Nanobody designs against Bacillus pumilus UPF0473 protein BPUM_2377

Target sequence: MEHGEKQITIVDDNGNEQLCEVLFTFESDHFNKSYVLYYPISEQDNEEIEIHASSFTPNENGEDGELEPIETDEEWDMIEETLNTFLDQEEEDEE

Starting nanobody: EVQLVESGGGLVQPGGSLTLSCAASGFISRFDSVAWYRQAPGKKRELVAGIIKGRPITYMDSVKGRFTISRDNAKNSVYLQMNSLRAEDTAVYYCAAAEITGFIMTNYWGQGTLVTVSS

Here is the predicted structure of the unmutated complex.
């Protein structure tokens, strides 16, 4: 992970680097993994942008580790629910 | 149909201030993200300030402490207060909004408003 919390660099299957904007990260005790949701900055001018998700394990410095693909429908369902909860909480913005 | 209309651009001297406004034709509260971008001649468009639900407000480093983004759902508007303007702030400023459904983000852009900072 080359950038701070707002942006990350993703290397695709062809070895191309893509700078991505991070929406948020979260941890799941159930799956024992951390997750990041992001989208490529190069696509920000598109009418529609797909939001991507990957799993990771933070390294010893607290930085994001290597990203791995999401492999199960159960994980995808949890990620979508978490995203919806994230988007709903602005109406209750104070603790 | 969503329309975003920017206003408030103009010519200003260094050290001056401007307030940019972005009026939405629908309910601004429907958007999960609102932001101001800018594009100077010969440069790529860059994020200036953004509000994403559930996250702290984001500013590019060069404008922190000088610019303030705000969102007024009752007035269906997004604002960018720009203080202590510098020549390098000269650009076309674009209002942007996004809504997220499932894992698809749909973007909407305004036409832009020109800000020129020159003595």
């Amino acid at each position: 992970m080359e950038h701070g919390e707002k942006q990350i660099t993703i290397v695709d299957d062809n070895g191309n680097e893509q700078l991505c904007e991070v929406l948020f990260t979260f941890e799941s005790d159930h799956f024992n993994k951390s997750y990041v949701l992001y989208y490529p900055i190069s696509e920000q001018d598109n009418e529609e942008i797909e939001i991507h998700a990957s799993s990771f394990t933070p390294n010893e410095n607290g930085e994001d580790g290597e990203l791995e693909p999401i492999e199960t429908d159960e994980e995808w369902d949890m990620i979508e629910e978490t995203l919806n909860t994230f988007l709903d909480q602005e109406e209750e913005d104070e603790e | 149909e969503v329309q975003l209309v920017e206003s408030g651009g103009g010519l200003v001297q260094p050290g001056g201030s401007l307030t940019l406004s972005c009026a939405a034709s629908g309910f601004i509260s429907r958007f999960d993200s609102v932001a101001w971008y800018r594009q100077a001649p010969g440069k790529k468009r860059e994020l200036v300030a953004g509000i994403i639900k559930g996250r702290p407000i984001t500013y590019m480093d060069s404008v922190k402490g000088r610019f303030t983004i705000s969102r007024d759902n009752a007035k269906n508007s997004v604002y960018l207060q720009m203080n202590s303007l510098r020549a390098e702030d000269t650009a076309v400023y674009y209002c942007a909004a996004a809504e997220i459904t499932g894992f698809i983000m749909t973007n909407y852009w305004g036409q832009g408003t020109l800000v020129t900072v020159s003595s």

The site on BPUM_2377 combined a strand around Ile49 and Ile51 with a helical surface running from Trp76 to Leu87, and its hydrophobic residues lay among many acidic ones. The nanobody's CDR3 formed backbone hydrogen bonds along the strand, while CDR1 reached target Leu87 and CDR2 reached target Leu23 and Glu90. Numbering is sequential along each chain and follows no antibody scheme. All structures and outcomes were computed, and none was measured experimentally.

The first design made the replacement T101P in CDR3, where Thr101 had no stable contact with the target. The modelled interface deteriorated sharply, and the starting nanobody remained the current lead. The variant could not be placed reliably on the target. Proline restricts the backbone and removes its amide hydrogen, so it may have distorted the loop.

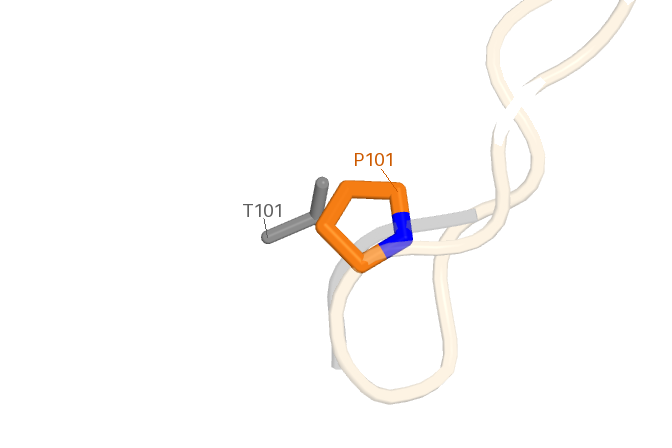
T101P, with the old side chain gray and the new one orange; target residues, blue in close-ups, are too distant to appear here. Dashes in these pictures mark polar contacts in a single prediction; the discussion ignores those that don't recur across predictions.

In CDR2, G54M replaced a glycine that only grazed target Phe86 and Glu90. Predicted binding was essentially unchanged, and the replacement was not kept. Met54 lay against target Leu23, Phe24, Phe86 and Leu87, but CDR3 lost packing with target Ile49 and a hydrogen bond to Asn46. The gains and losses may have cancelled.

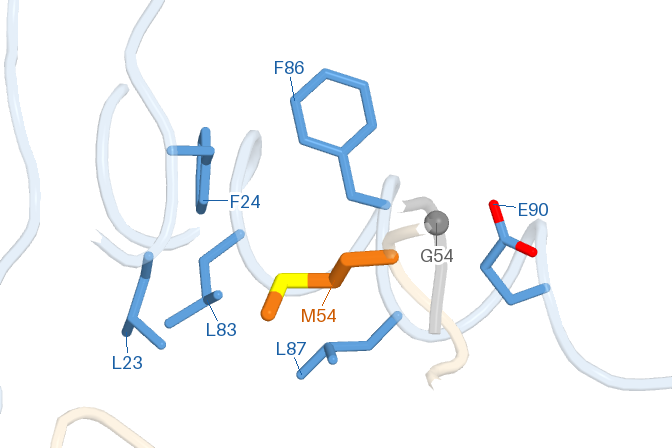
G54M with target Leu23, Phe24, Phe86, Leu87 and Glu90.

F103R changed the CDR3 residue whose ring sat among target Ile51, Trp76, Ile79, Glu80 and Leu83. It was predicted to impair binding and was dropped. Arg103 retained the backbone hydrogen bond to target Ile51 and formed a salt bridge with Glu80, but no longer packed against Ile51, Ile79 or Leu83. A charge pair apparently could not repay the lost hydrophobic contact.

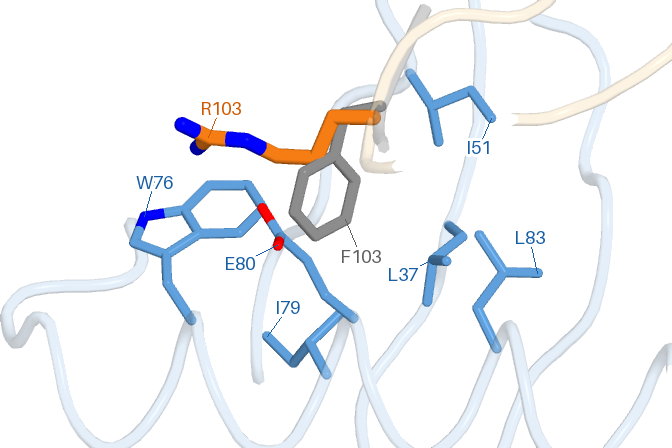
F103R among target Ile51, Trp76, Ile79, Glu80 and Leu83.

The next design paired I104M with M105W in CDR3. Ile104 had rested on target Glu48 and Glu50, and Met105 on target Tyr39, Ile49 and Ile51. The pair was predicted to be harmless, without displacing the current lead. Met104 lost target Glu50 and Trp105 lost target Tyr39, while the backbone bond to Ile49 survived. That bond and new contacts outside CDR3 may explain the tolerance.

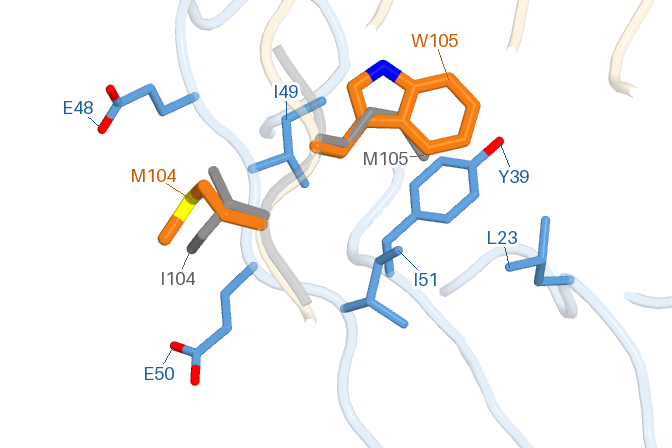
I104M and M105W beside target Tyr39 and Glu48 to Ile51.

K53I in CDR2 was combined with I100P in CDR3. Lys53 had formed a salt bridge with target Glu90, and Ile100 had touched target Ile51 and Leu87. Predicted binding was weaker, so the design was set aside. No dependable bound arrangement emerged. Proline could have disturbed CDR3, but this design alone could not separate the two replacements.

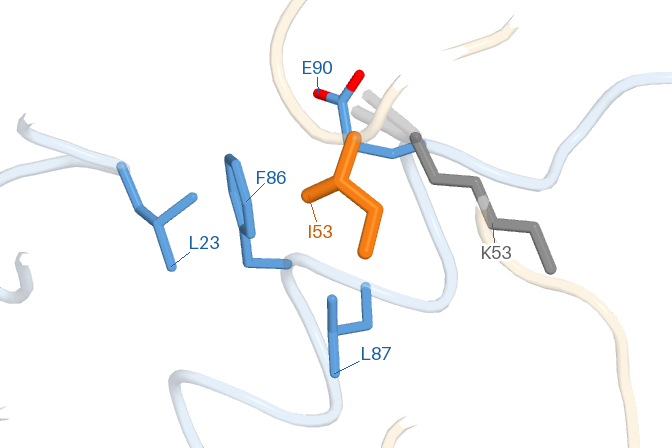
K53I near target Leu23, Phe86, Leu87 and Glu90.

T58W and I104K changed a CDR2 threonine with no lasting target contact and the CDR3 isoleucine beside target Glu48 and Glu50. The modelled interface held level, and neither was retained. Trp58 lay against target His3 and hydrogen-bonded to its backbone, while Lys104 formed a salt bridge with target Glu48 but left Glu50. Binder Arg55 also approached target Lys6, and repulsion there may have offset the gains.

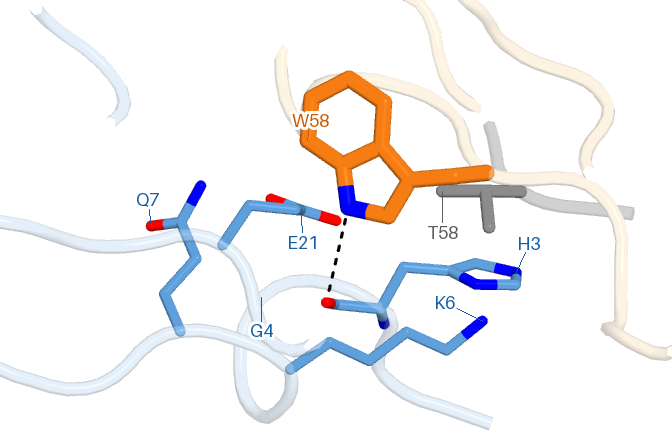
T58W with target His3, Gly4, Lys6, Gln7 and Glu21.

F103I and I104F swapped neighbours in CDR3, taking the ring from the pocket between target Ile51 and the helix to the position beside Glu48 and Glu50. The swap was predicted to be damaging and was discarded. Phe104 touched the same glutamates, but Ile103 packed only against target Glu50 and Glu80, and binder Asn107 lost hydrogen bonds to target Asn46 and Glu47. As with arginine, poor filling of the pocket was a likely cause.

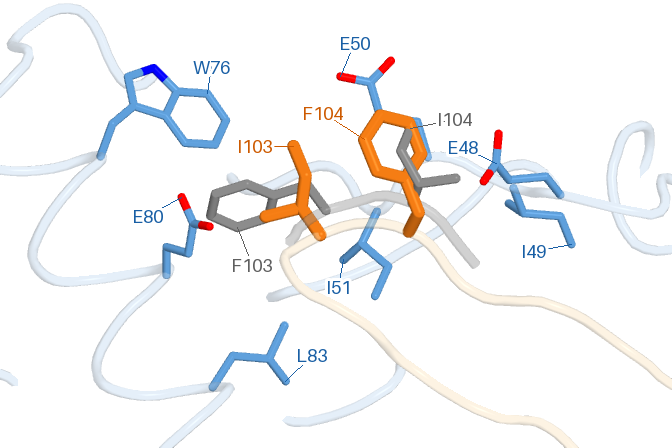
F103I and I104F with target Glu48 to Ile51, Trp76, Glu80 and Leu83.

K53I was then made alone, replacing the lysine paired with target Glu90. The modelled interface improved, and this design became the current lead. Ile53 still touched Glu90 and also reached target Phe86 and Leu87, suggesting that covering this hydrophobic patch was worth more than the salt bridge. The result also pointed to I100P as the liability in the earlier pair.

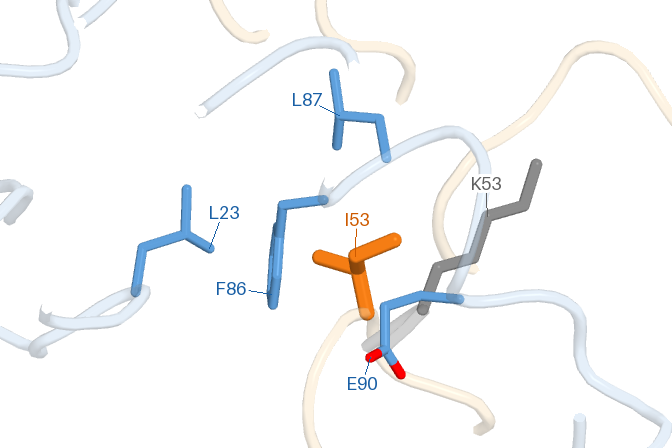
K53I beside target Leu23, Phe86, Leu87 and Glu90.

D32Y in CDR1 came with T58E in CDR2. Asp32 had lain against target Leu87, while Thr58 now brushed target Glu5. Together they were predicted to improve binding, and both were carried forward. The nanobody shifted, Tyr32 spanned target Leu23, Phe86 and Leu87, and binder Arg30 gained a salt bridge with target Asp88. Glu58 only skimmed target Glu2. Exchanging a charge for a ring on a hydrophobic surface seemed the likelier explanation, although neither replacement was made alone.

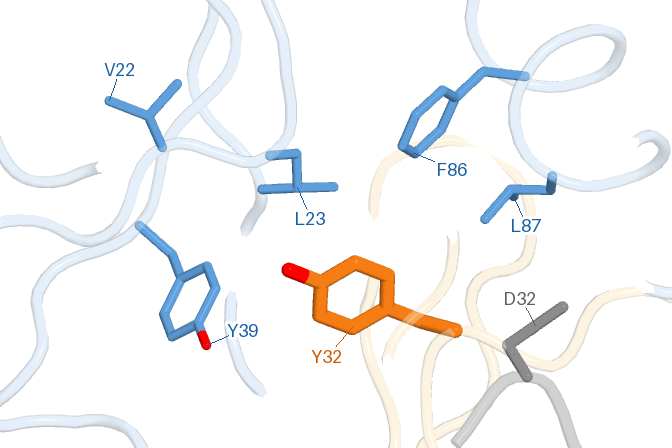
D32Y with target Val22, Leu23, Tyr39, Phe86 and Leu87.

I53Y and G54Y put adjacent tyrosines into CDR2, where Ile53 now contacted target Phe86 and Gln89 and Gly54 lightly touched both. Predicted binding weakened, leaving the current lead in place. Tyr53 met target Leu87, and Tyr54 lay on target Phe86 and hydrogen-bonded to Gln89. The nanobody moved, however, parting its Tyr32 from target Leu87, its Met105 from Ile51 and its Arg30 from Asp88. The rings may have been too bulky together.

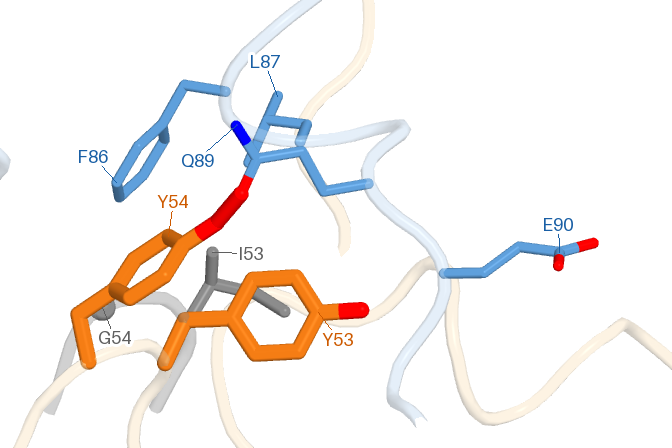
I53Y and G54Y near target Phe86, Leu87, Gln89 and Glu90.

Another design combined R30P in CDR1 with T101I in CDR3. Arg30 had touched target Asn84 and Leu87 and paired with Asp88, whereas Thr101 still had no consistent partner. The combination was predicted to be advantageous and became the current lead. Pro30 rested on target Leu87, binder Ile53 regained that leucine, and Ile101 made no stable contact. The contacts did not clearly explain the gain; either replacement might have favored a suitable loop shape.

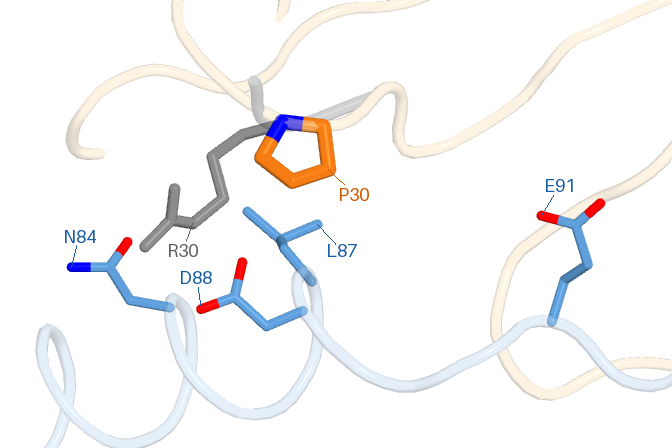
R30P with target Asn84, Leu87, Asp88 and Glu91.

I57K replaced a CDR2 isoleucine lying against target Asp93. It was predicted to be tolerated, with no advantage, and was not adopted. Lys57 kept the contact and added a hydrogen bond to the aspartate's backbone, but binder Pro30 lost target Leu87, perhaps an even trade.

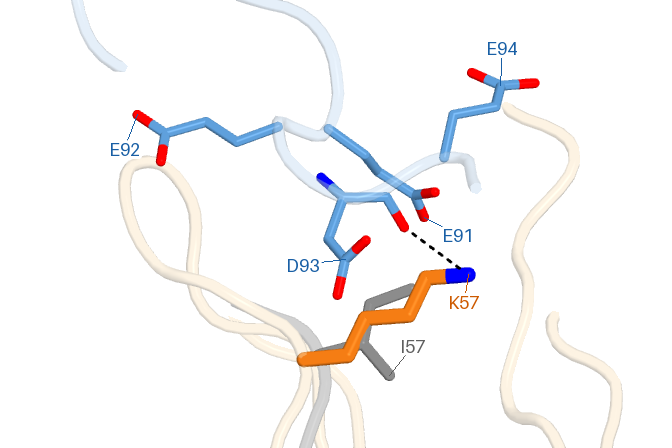
I57K alongside target Glu91, Glu92, Asp93 and Glu94.

I52R and E58T altered CDR2 residues that each made only glancing contact with target His3. Predicted binding stayed about the same, and the current lead stood. Arg52 formed a salt bridge with target Glu21, Thr58 had no regular partner, and binder Ile100 lost target Ile51. The result suggested that the glutamate at binder position 58 was not essential.

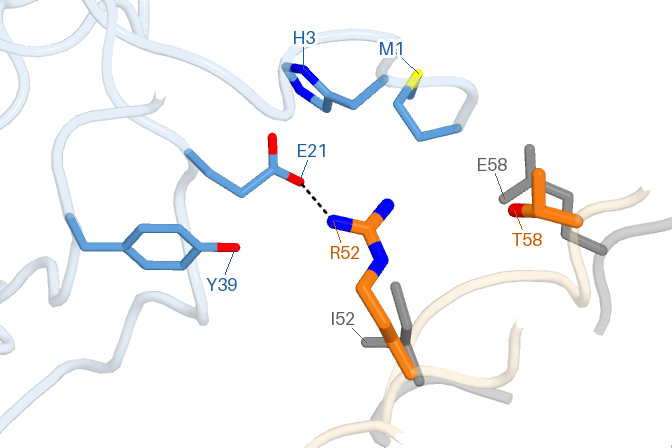
I52R and E58T with target Met1, His3, Glu21 and Tyr39.

I53K and I57P replaced the CDR2 isoleucines that touched, respectively, target Phe86, Leu87 and Gln89, and target Asp93. The pair was predicted to be neutral and was not carried forward. Pro57 met target Glu95. Unlike the starting lysine, Lys53 covered the same residues as isoleucine, and it hydrogen-bonded to the backbone of target Leu87 and Gln89. Reaching this patch may therefore matter more than lacking a charge, though the accompanying proline clouded the comparison.

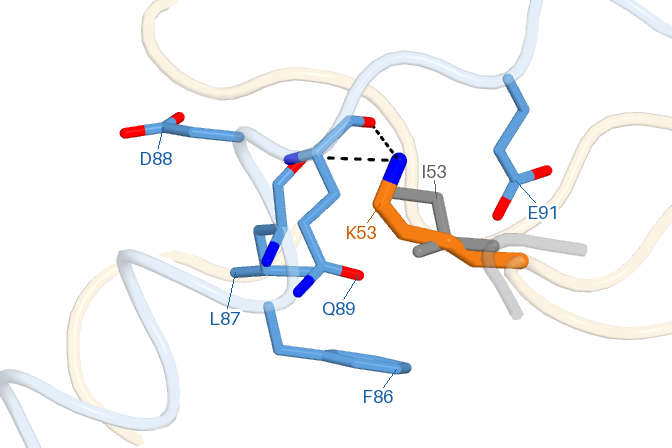
I53K beside target Phe86, Leu87, Asp88, Gln89 and Glu91.

In CDR3, T106K replaced a threonine that scarcely reached target Glu47 and Glu48. The modelled interface deteriorated, and threonine was kept. Lys106 formed a salt bridge with target Glu48, but binder Pro30, Tyr32 and Ile53 lost target Leu87, Phe86 and Gln89, respectively. Loosening of these other loops probably outweighed the charge pair.

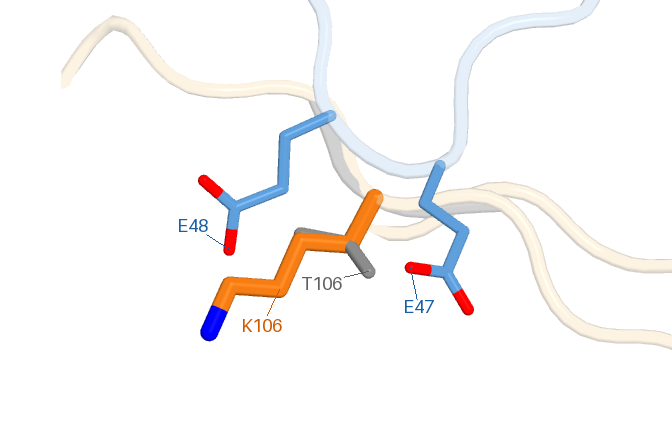
T106K next to target Glu47 and Glu48.

Y32M exchanged the CDR1 ring that spanned target Leu23, Phe86 and Leu87 for a flexible side chain. This was predicted to be harmful and was rejected. Met32 held Phe86 and Leu87 but missed Leu23, while binder Pro30 lost target Leu87 and binder Ile100 lost target Ile51. Tyrosine's breadth appeared to suit the patch, supporting its part in the earlier gain.

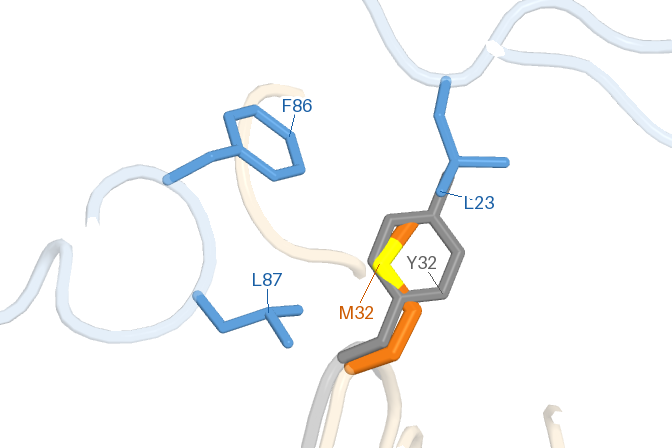
Y32M with target Leu23, Phe86 and Leu87.

The best design overall carried R30P, D32Y, K53I, T58E and T101I. Its predicted binding was far stronger than the starting nanobody's, and its interface was modelled with confidence.

Final nanobody: EVQLVESGGGLVQPGGSLTLSCAASGFISPFYSVAWYRQAPGKKRELVAGIIIGRPIEYMDSVKGRFTISRDNAKNSVYLQMNSLRAEDTAVYYCAAAEIIGFIMTNYWGQGTLVTVSS

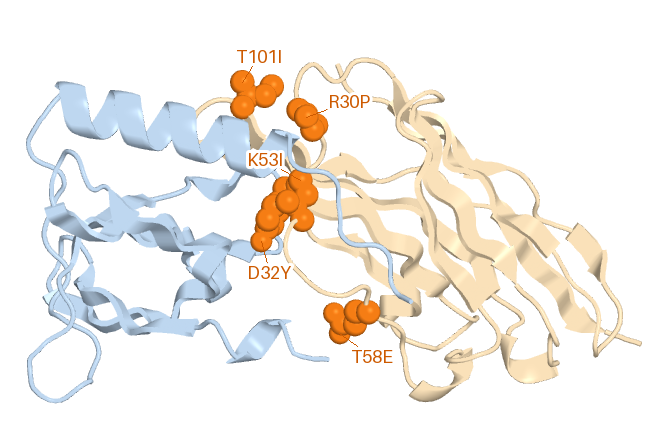
The whole final complex, with the target pale blue, the nanobody pale orange and side chains that differ from the start as orange spheres.

The predictions favored a binder that paired its CDR3 backbone with the target strand and covered the hydrophobic surfaces nearby. Binder Phe103, Met105 and Asn107 supplied the backbone bonds, and position 103 did best with its aromatic ring among target Ile51, Trp76, Ile79 and Leu83. The patch of target Leu23, Phe86 and Leu87 favored a broad ring at binder position 32 and a side chain at 53 that could lie against it, such as isoleucine. Binder Pro30 and Ile101 were favored as a pair, while positions 52, 57, 58, 104 and 105 accepted some variation.

The predictions argued against proline at binder position 101 and probably 100, against tyrosines at both 53 and 54, and against giving up Phe103 or Tyr32. Although the target is strongly acidic, no design that introduced lysine or arginine improved predicted binding, so preserving hydrophobic packing looked more useful than adding salt bridges.